Mutations at the interface of a nanobody and the Pathogenicity locus protein

The target was the Pathogenicity locus protein, possibly one domain of it: MDKNKSKNTDLESVPGVGKNIAQDLRDMGINRVDELKGQDPEDMYARLTILRGRHIDRCMLYVFRCAVYYASNDKHDPELLKWWNWKDI

The starting nanobody, numbered sequentially rather than by an antibody scheme, was: EVQLVESGGGLVQAGGSLRLSCAASGFTFSISIMYWYRQAPGKQRVVVASITSKGRTAYSNSVKGRFTISRDNAKNTVYLQMNSLKPEDTAVYYCARDEPSGSYDYDHWGQGTQVTVSS

A model of the two together, with the target as the first chain:
């Protein structure tokens, strides 16, 4: 098993992204970690809200902010891998 | 102090058009994600359209191609242009915000505006 390839394509390797959130990303057409690069977390959150037809807890936006940061950088600040640190001021 | 005031609803024949407005106050409108929800009698409130702070839009499959959400940040107003209306669109329409400061709840609903589409 190629675990380097699994990390690059396995959405569950993203901090804050478990099985359920990985499926949310796939339902939005995001199937791999590198596809998070260049995504707008606000747009992702709004699209998921539309897809589910009802309000999504705002913590999901924070998870998406963290996920885009994770996928967009080769090196990471450990504090910025904690999705709750991506809440608004 | 958050207020959302919907207007522009009414009775319209199937195939007709209406334009809804939502006047917003009590929060920083220009950085907020805004939504239109609707609630048919006896049904849960469901989202039909969204617009991000940067103007990106999304629509439920039931309204895509017929409804257009837009915003005017200078007027703190969000709009819903509804074309090709169907009886299934009959509902009370509500605008809603998603608060960027980390606090959001369903309790910031306006009175809504009734849209009735007759066949």
């Amino acid at each position: 098993m190629d675990k380097n390839k699994s990390k690059n394509t396995d959405l569950e390797s993203v901090p804050g992204v478990g099985k359920n959130i990985a499926q949310d990303l796939r339902d939005m057409g995001i199937n791999r970690v590198d596809e998070l690069k260049g995504q707008d977390p606000e747009d992702m959150y709004a699209r998921l809200t539309i897809l589910r037809g009802r309000h999504i807890d705002r913590c999901m936006l924070y998870v998406f902010r963290c996920a885009v940061y994770y996928a967009s950088n080769d090196k990471h600040d450990p504090e910025l891998l904690k999705w709750w640190n991506w809440k608004d001021i | 102090e958050v207020q959302l005031v919907e207007s522009g609803g009414g009775l319209v024949q199937a195939g007709g058009s209406l334009r809804l407005s939502c006047a917003a106050s009590g929060f920083t409108f220009s950085i907020s994600i805004m939504y239109w929800y609707r609630q048919a009698p006896g049904k849960q409130r469901v989202v039909v359209a969204s617009i991000t702070s940067k103007g990106r839009t999304a629509y439920s499959n039931s309204v895509k191609g017929r409804f257009t959400i837009s915003r005017d940040n200078a007027k703190n107003t969000v709009y819903l242009q509804m074309n090709s209306l169907k009886p299934e669109d009959t509902a009370v329409y509500y605008c809603a915000r998603d608060e960027p400061s980390g606090s959001y709840d369903y309790d910031h609903w306006g009175q809504g505006t009734q849209v009735t589409v007759s066949s």

All structures and rankings below reflect how a predictive model saw the interface, and none was measured in a laboratory.

Round 1 tested S101D+Y104E in the binder's CDR3, where Ser101 grazed target Arg58 and Asp88, and Tyr104 grazed target His55. The rank was essentially unchanged, so the starting design remained the parent. Asp101 lay near the like-charged target Asp88 and Glu104 made no lasting contact, suggesting that both positions were peripheral.

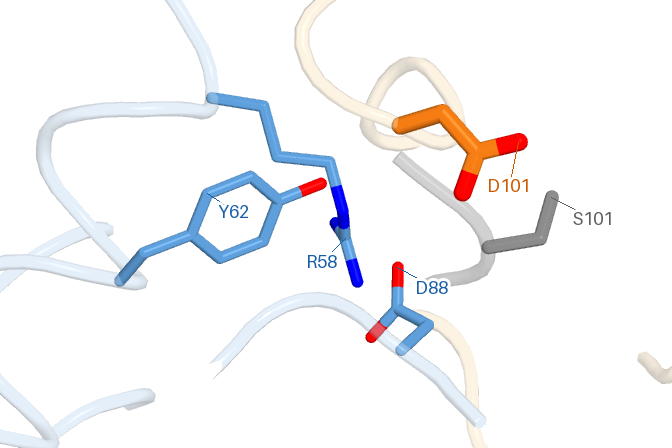
S101D near target Arg58, Tyr62 and Asp88, with the old side chain gray, the new one orange and target residues blue. Only one of the repeated predictions is pictured each time, with dashes for its possible hydrogen bonds; the text counts only contacts that most of the models share.

Round 2 combined E99K+Y104E in CDR3, where Glu99 had a backbone hydrogen bond to target Arg58 and Tyr104 brushed target His55. The variant ranked level with the parent and was not kept. Lys99 only skimmed those target residues and Glu104 had no steady partner, so the bond appeared dispensable.

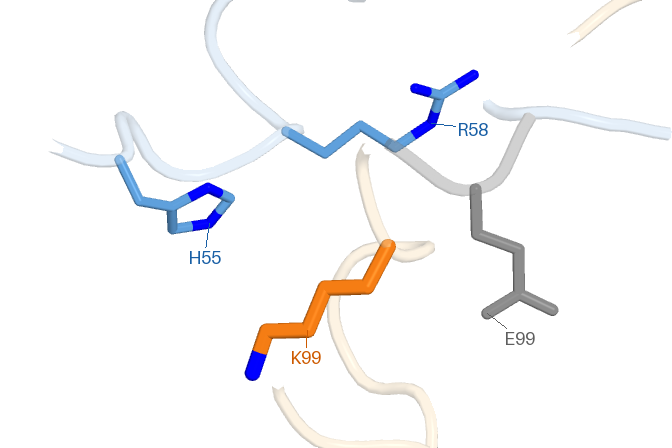
E99K beside target His55 and Arg58.

In round 3, T52H+Y106Q replaced CDR2 Thr52, packed against target Glu42 and Asp43, and CDR3 Tyr106, packed against target His55. It ranked far lower and could not be placed reliably on the target. Histidine may have been too bulky, although its effect was not isolated.

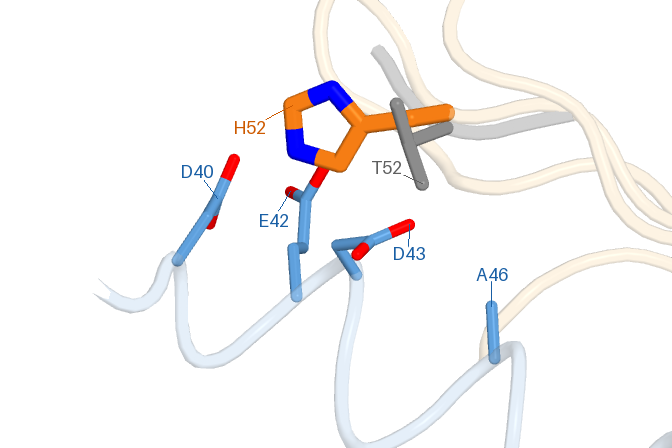
T52H overlaid on the parent's pose, with target Asp40, Glu42, Asp43 and Ala46.

Round 4 introduced Y35K+E99Y. CDR1 Tyr35 had rested on target Thr49, and Glu99 had its backbone bond to target Arg58. The predicted effect was strongly negative, and no dependable binding pose emerged. Substituting a charge for an aromatic packing surface was one plausible cause.

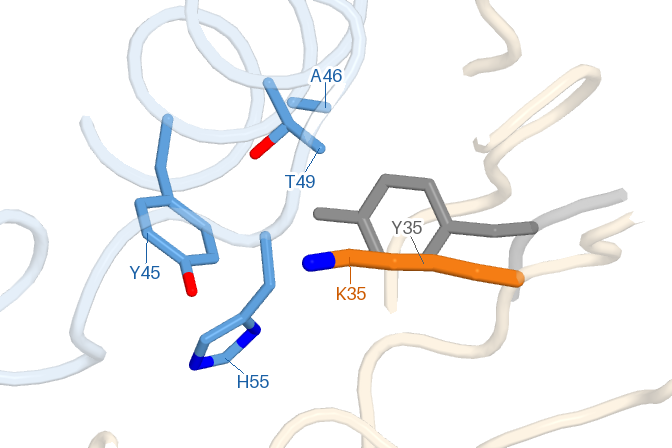
Y35K with target Tyr45, Ala46, Thr49 and His55.

Round 5 made S53Y+P100D. CDR2 Ser53 had hydrogen-bonded to target Glu42 through both backbone and side chain, and CDR3 Pro100 had a backbone bond to target Arg58. The pair ranked lower. Both positions traded hydrogen bonds for packing, and Asp100 approached target Asp57. Lost bonds and charge repulsion probably outweighed new packing of binder Asp98 on target Arg58.

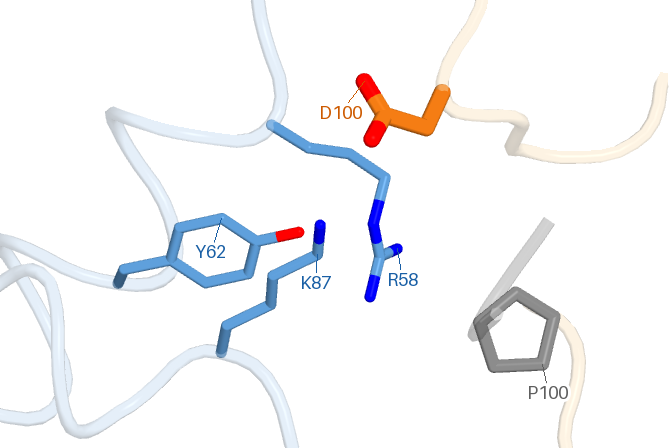
P100D near target Arg58, Tyr62 and Lys87.

Round 6 tested I31K+A58S. CDR1 Ile31 had only brushed target Glu42, as CDR2 Ala58 had target Arg47 and Ile50. This variant ranked higher and became the parent. Lys31 remained marginal, whereas Ser58 packed against target Arg47 and Ile50. The slightly larger serine may have improved the fit, though lysine could also have suited the acidic surroundings.

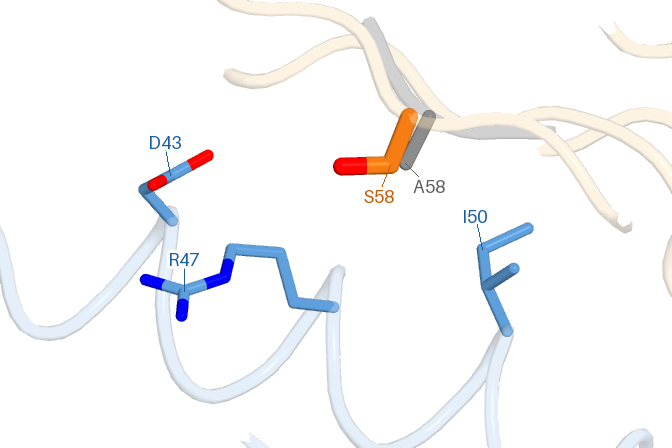
A58S facing target Asp43, Arg47 and Ile50.

Round 7 altered CDR1 with I33P+Y35L, where Ile33 lay against target Glu42 and Tyr45, and Tyr35 against target Thr49. The variant ranked much lower, with its placement uncertain. Proline may have distorted the backbone, and leucine may have been a poor substitute for the ring.

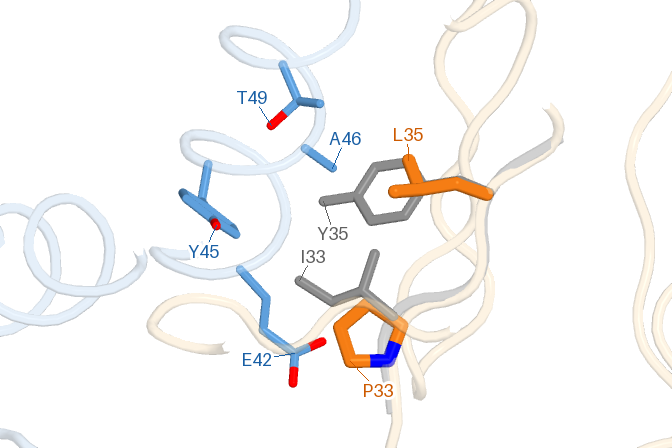
I33P+Y35L overlaid on the parent's pose, with target Glu42, Tyr45, Ala46 and Thr49.

In round 8, K54P+Y106F changed CDR2 Lys54, then in light contact with target Asp40 and Glu42, and Tyr106, which leaned on target His55. The predicted effect was negative. Pro54 kept the light contacts, but Phe106 lost its partner. That loss, a stiffer CDR2 or the removal of a positive charge near acidic residues could each have contributed.

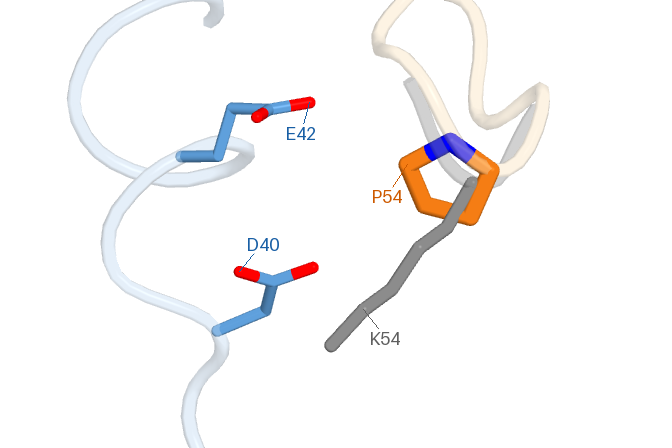
K54P beside target Asp40 and Glu42.

Round 9 tried T52H+Y106T, replacing the threonine against target Glu42 and Asp43 and the tyrosine against target His55. It ranked far below the parent and gave no trustworthy pose. The resemblance to round 3 implicated histidine, but both variants had also given up Tyr106.

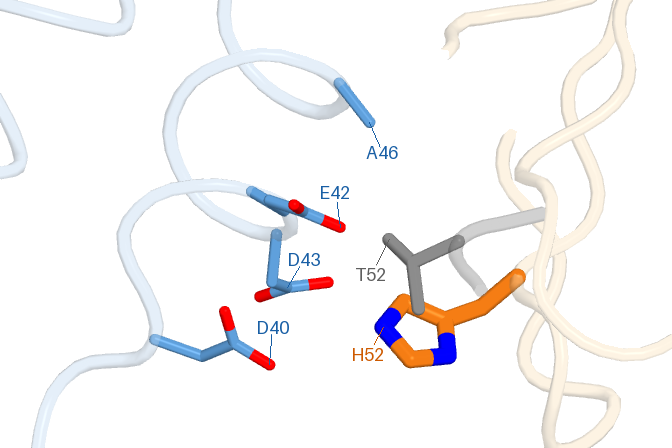
T52H among target Asp40, Glu42, Asp43 and Ala46.

Round 10 introduced Y106G+D107L in CDR3, where Tyr106 covered target His55 and Asp107 had no consistent contact. The predicted effect was positive, and both mutations were carried forward. Leu107 took over the packing on target His55, which Gly106 scarcely reached. Covering this histidine with a nonpolar surface seemed to matter more than which position supplied it.

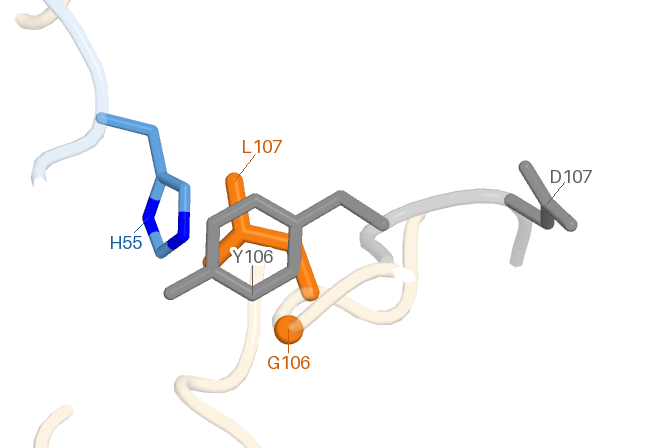
Y106G+D107L next to target His55.

Round 11 made K54R+P100V. Lys54 had skimmed target Asp40 and Glu42, while Pro100 now only grazed target Arg58, Tyr62 and Asp88. The rank hardly moved, and the parent was retained. Arg54 formed a salt bridge with target Asp40, Val100 met target Leu61, and binder Tyr104 gained a backbone bond to target Arg58. These added contacts left the neutral result unexplained.

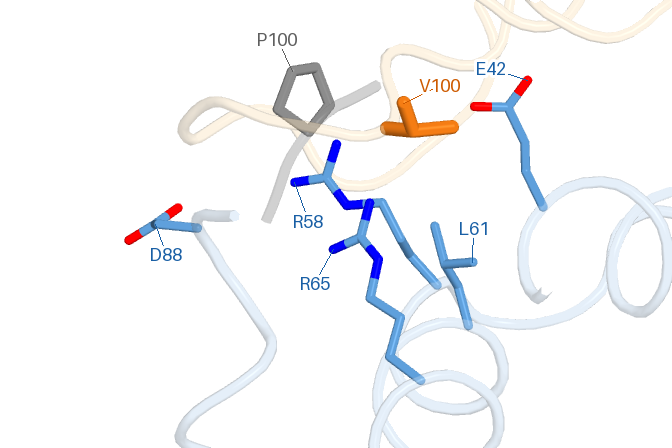
P100V with target Arg58, Leu61, Arg65 and Asp88.

In round 12, Y35H+S58D replaced Tyr35 and Ser58, which sat against target Thr49 and Ile50, respectively. The design ranked far lower. Both contacts survived and Asp58 also packed against target Arg47, so the contacts offered no explanation. A smaller ring or a partly buried carboxylate might have been responsible.

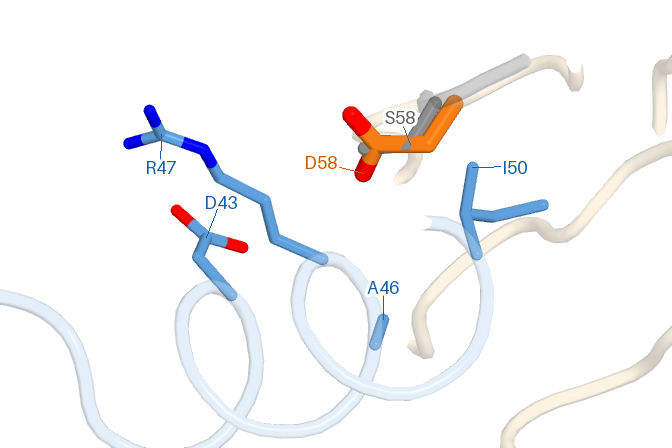
S58D near target Asp43, Ala46, Arg47 and Ile50.

Round 13 tested S53I+G106S, changing the serine hydrogen-bonded to target Glu42 and the glycine at the edge of target His55. The predicted effect was negative. Ile53 offered only packing, Ser106 had no stable contact, and binder Thr52 lost its packing on target Glu42. As in round 5, the glutamate appeared to prefer a small hydrogen-bonding partner.

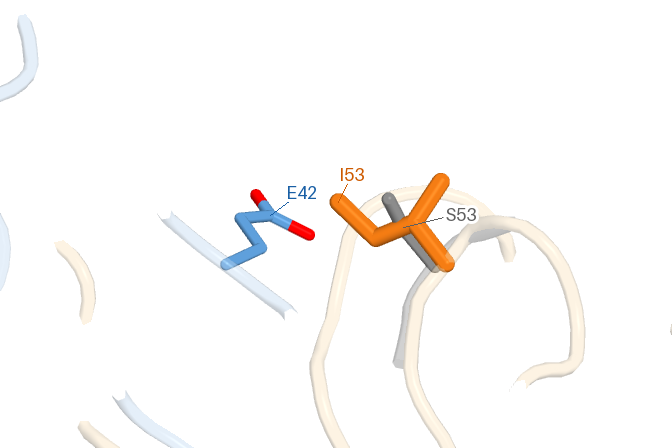
S53I beside target Glu42.

Round 14 combined I33N+D105S. Ile33 had packed against target Glu42 and Tyr45, and CDR3 Asp105 had brushed target His55. The variant ranked much lower. Ser105 stayed marginal, while Asn33 exchanged its packing for a hydrogen bond to target Glu42. That glutamate lost its packing with binder Thr52 and its backbone bond from binder Ser53, suggesting that isoleucine also supported the neighboring CDR2 contacts.

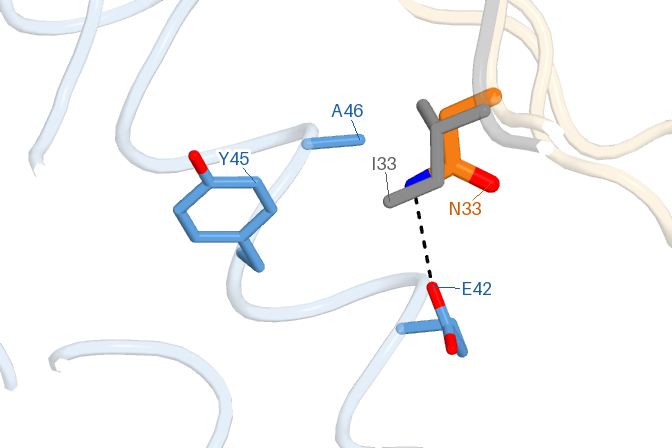
I33N facing target Glu42, Tyr45 and Ala46.

Round 15 made I33V+S53R, replacing the isoleucine on target Glu42 and Tyr45 and the serine bonded to that glutamate. A large negative effect was predicted. Arg53 formed a salt bridge with target Glu42, but the serine's hydrogen bonds and binder Thr52's packing there disappeared, and Val33 no longer packed against target Tyr45. Charge pairing apparently could not replace the close fit.

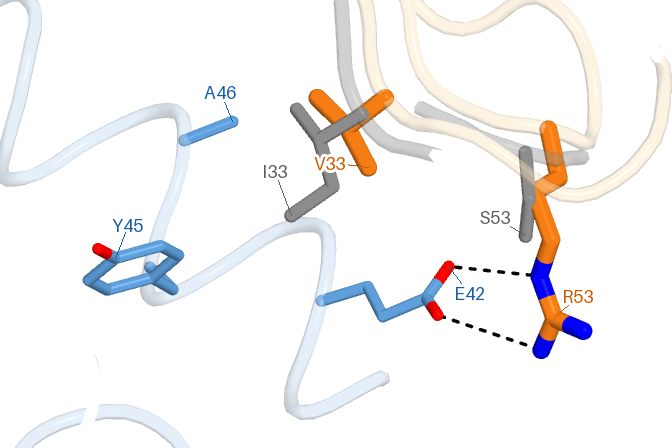
I33V+S53R with target Glu42, Tyr45 and Ala46.

Round 16 paired E99K+P100V. Glu99 had its backbone bond to target Arg58, and Pro100 lay loosely against target Arg58, Tyr62 and Asp88. The combination ranked higher and became the parent. Lys99 gave up the bond, but Val100 packed against target Arg58 and Asp88. Binder Asp98 gained packing on target Arg58, and binder Asp105 both packed against and hydrogen-bonded to target His55. Each mutation had earlier appeared in a neutral pair, so the benefit may have come from jointly reseating CDR3.

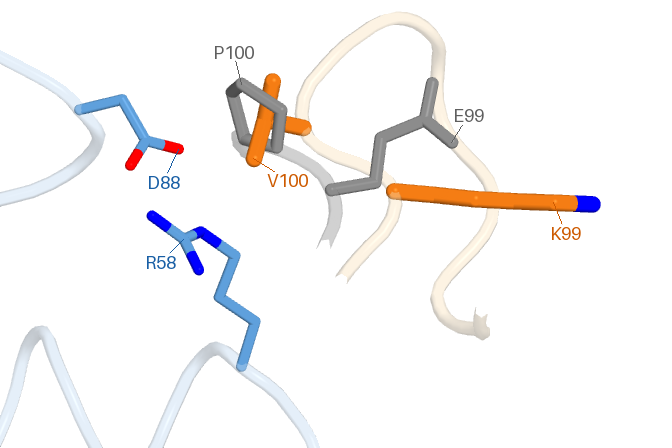
E99K+P100V near target Arg58 and Asp88.

In round 17, Y35L+G106N changed the tyrosine on target Thr49 and the glycine grazing target His55. It ranked far lower. Leu35 hardly reached the threonine, and Asn106 found no steady partner. Binder Tyr37 lost its hydrogen bond to the target His55 backbone, and binder Asp98 and Val100 lost packing on target Arg58 and Asp88, respectively. The Tyr35 ring may have braced this whole region.

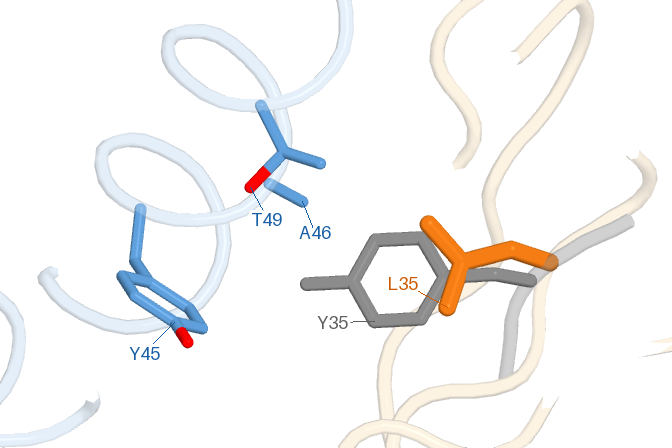
Y35L beside target Tyr45, Ala46 and Thr49.

Round 18 introduced I33V+S50M, where Ile33 contacted target Glu42 and Tyr45, and CDR2 Ser50 contacted target Ile50. The predicted effect was strongly negative. Met50 extended its packing to target Ala46, while Val33 again fell short of target Tyr45. That repeated loss was a likely cause, although crowding by methionine remained possible.

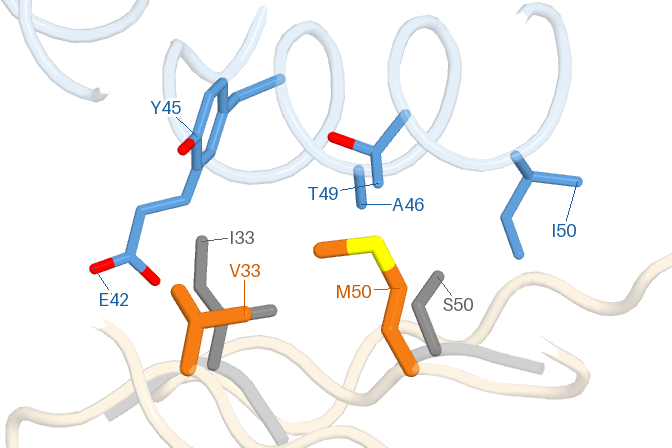
I33V+S50M with target Glu42, Tyr45, Ala46 and Ile50.

Round 19 tested T52H+R56Y in CDR2, where Thr52 lay against target Glu42 and Asp43, and Arg56 formed a salt bridge with the latter. The variant ranked far below the parent. His52 hydrogen-bonded to target Asp40, which also gained a salt bridge from binder Lys54, but Tyr56 retained only packing. Binder Ile33 shifted from target Tyr45 to Ala46, and binder Ser53 lost its backbone bond to target Glu42. Histidine probably displaced its neighbors, compounding the loss of arginine's charge.

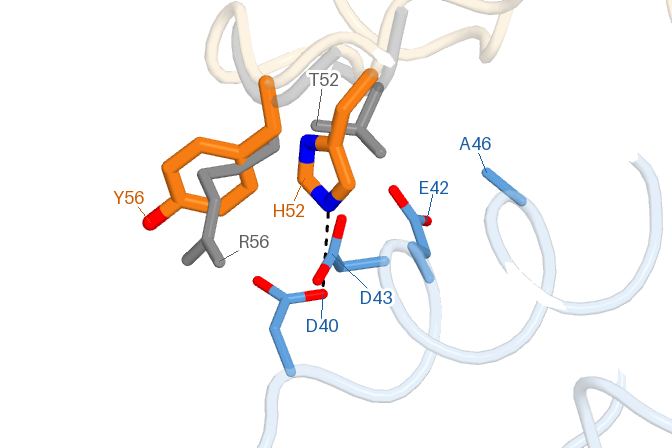
T52H+R56Y facing target Asp40, Glu42, Asp43 and Ala46.

The best design came from round 16 and carried I31K+A58S+E99K+P100V+Y106G+D107L. It ranked far higher than the start, and its interface was predicted with confidence. Its sequence was: EVQLVESGGGLVQAGGSLRLSCAASGFTFSKSIMYWYRQAPGKQRVVVASITSKGRTSYSNSVKGRFTISRDNAKNTVYLQMNSLKPEDTAVYYCARDKVSGSYDGLHWGQGTQVTVSS

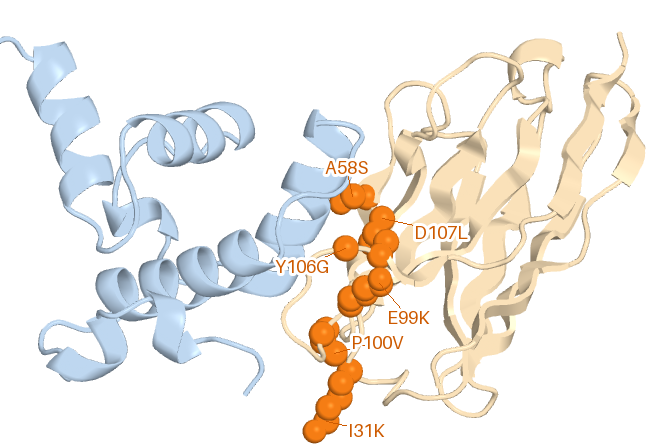
The final complex, with the target pale blue, the binder pale orange and side chains that differ from the start as orange spheres.

Overall, the predictions favored preserving the core of CDR1 and CDR2: a nonpolar Ile33 long enough to reach target Tyr45, an aromatic Tyr35 on target Thr49, compact Thr52 and hydrogen-bonding Ser53 at target Glu42, and a positive Arg56 at target Asp43. Small serines at binder positions 50 and 58 lay against target Ile50. In the framework, which was never varied, Tyr37 bonded to the backbone of target His55, and Val47 packed against target Thr49, Ile50 and Gly53.

CDR3 had more room for change. There the predictions favored nonpolar Val100 against target Arg58 and Asp88, and Leu107 against target His55, alongside a salt bridge from Asp98 to target Arg58 and a hydrogen bond from Asp105 to target His55. They disfavored a shorter or polar residue at binder position 33, replacement of Tyr35, and bulk at positions 52 or 53, even when a new hydrogen bond or salt bridge formed. Because every mutation was tested in a pair, these preferences remained inferences from recurring patterns.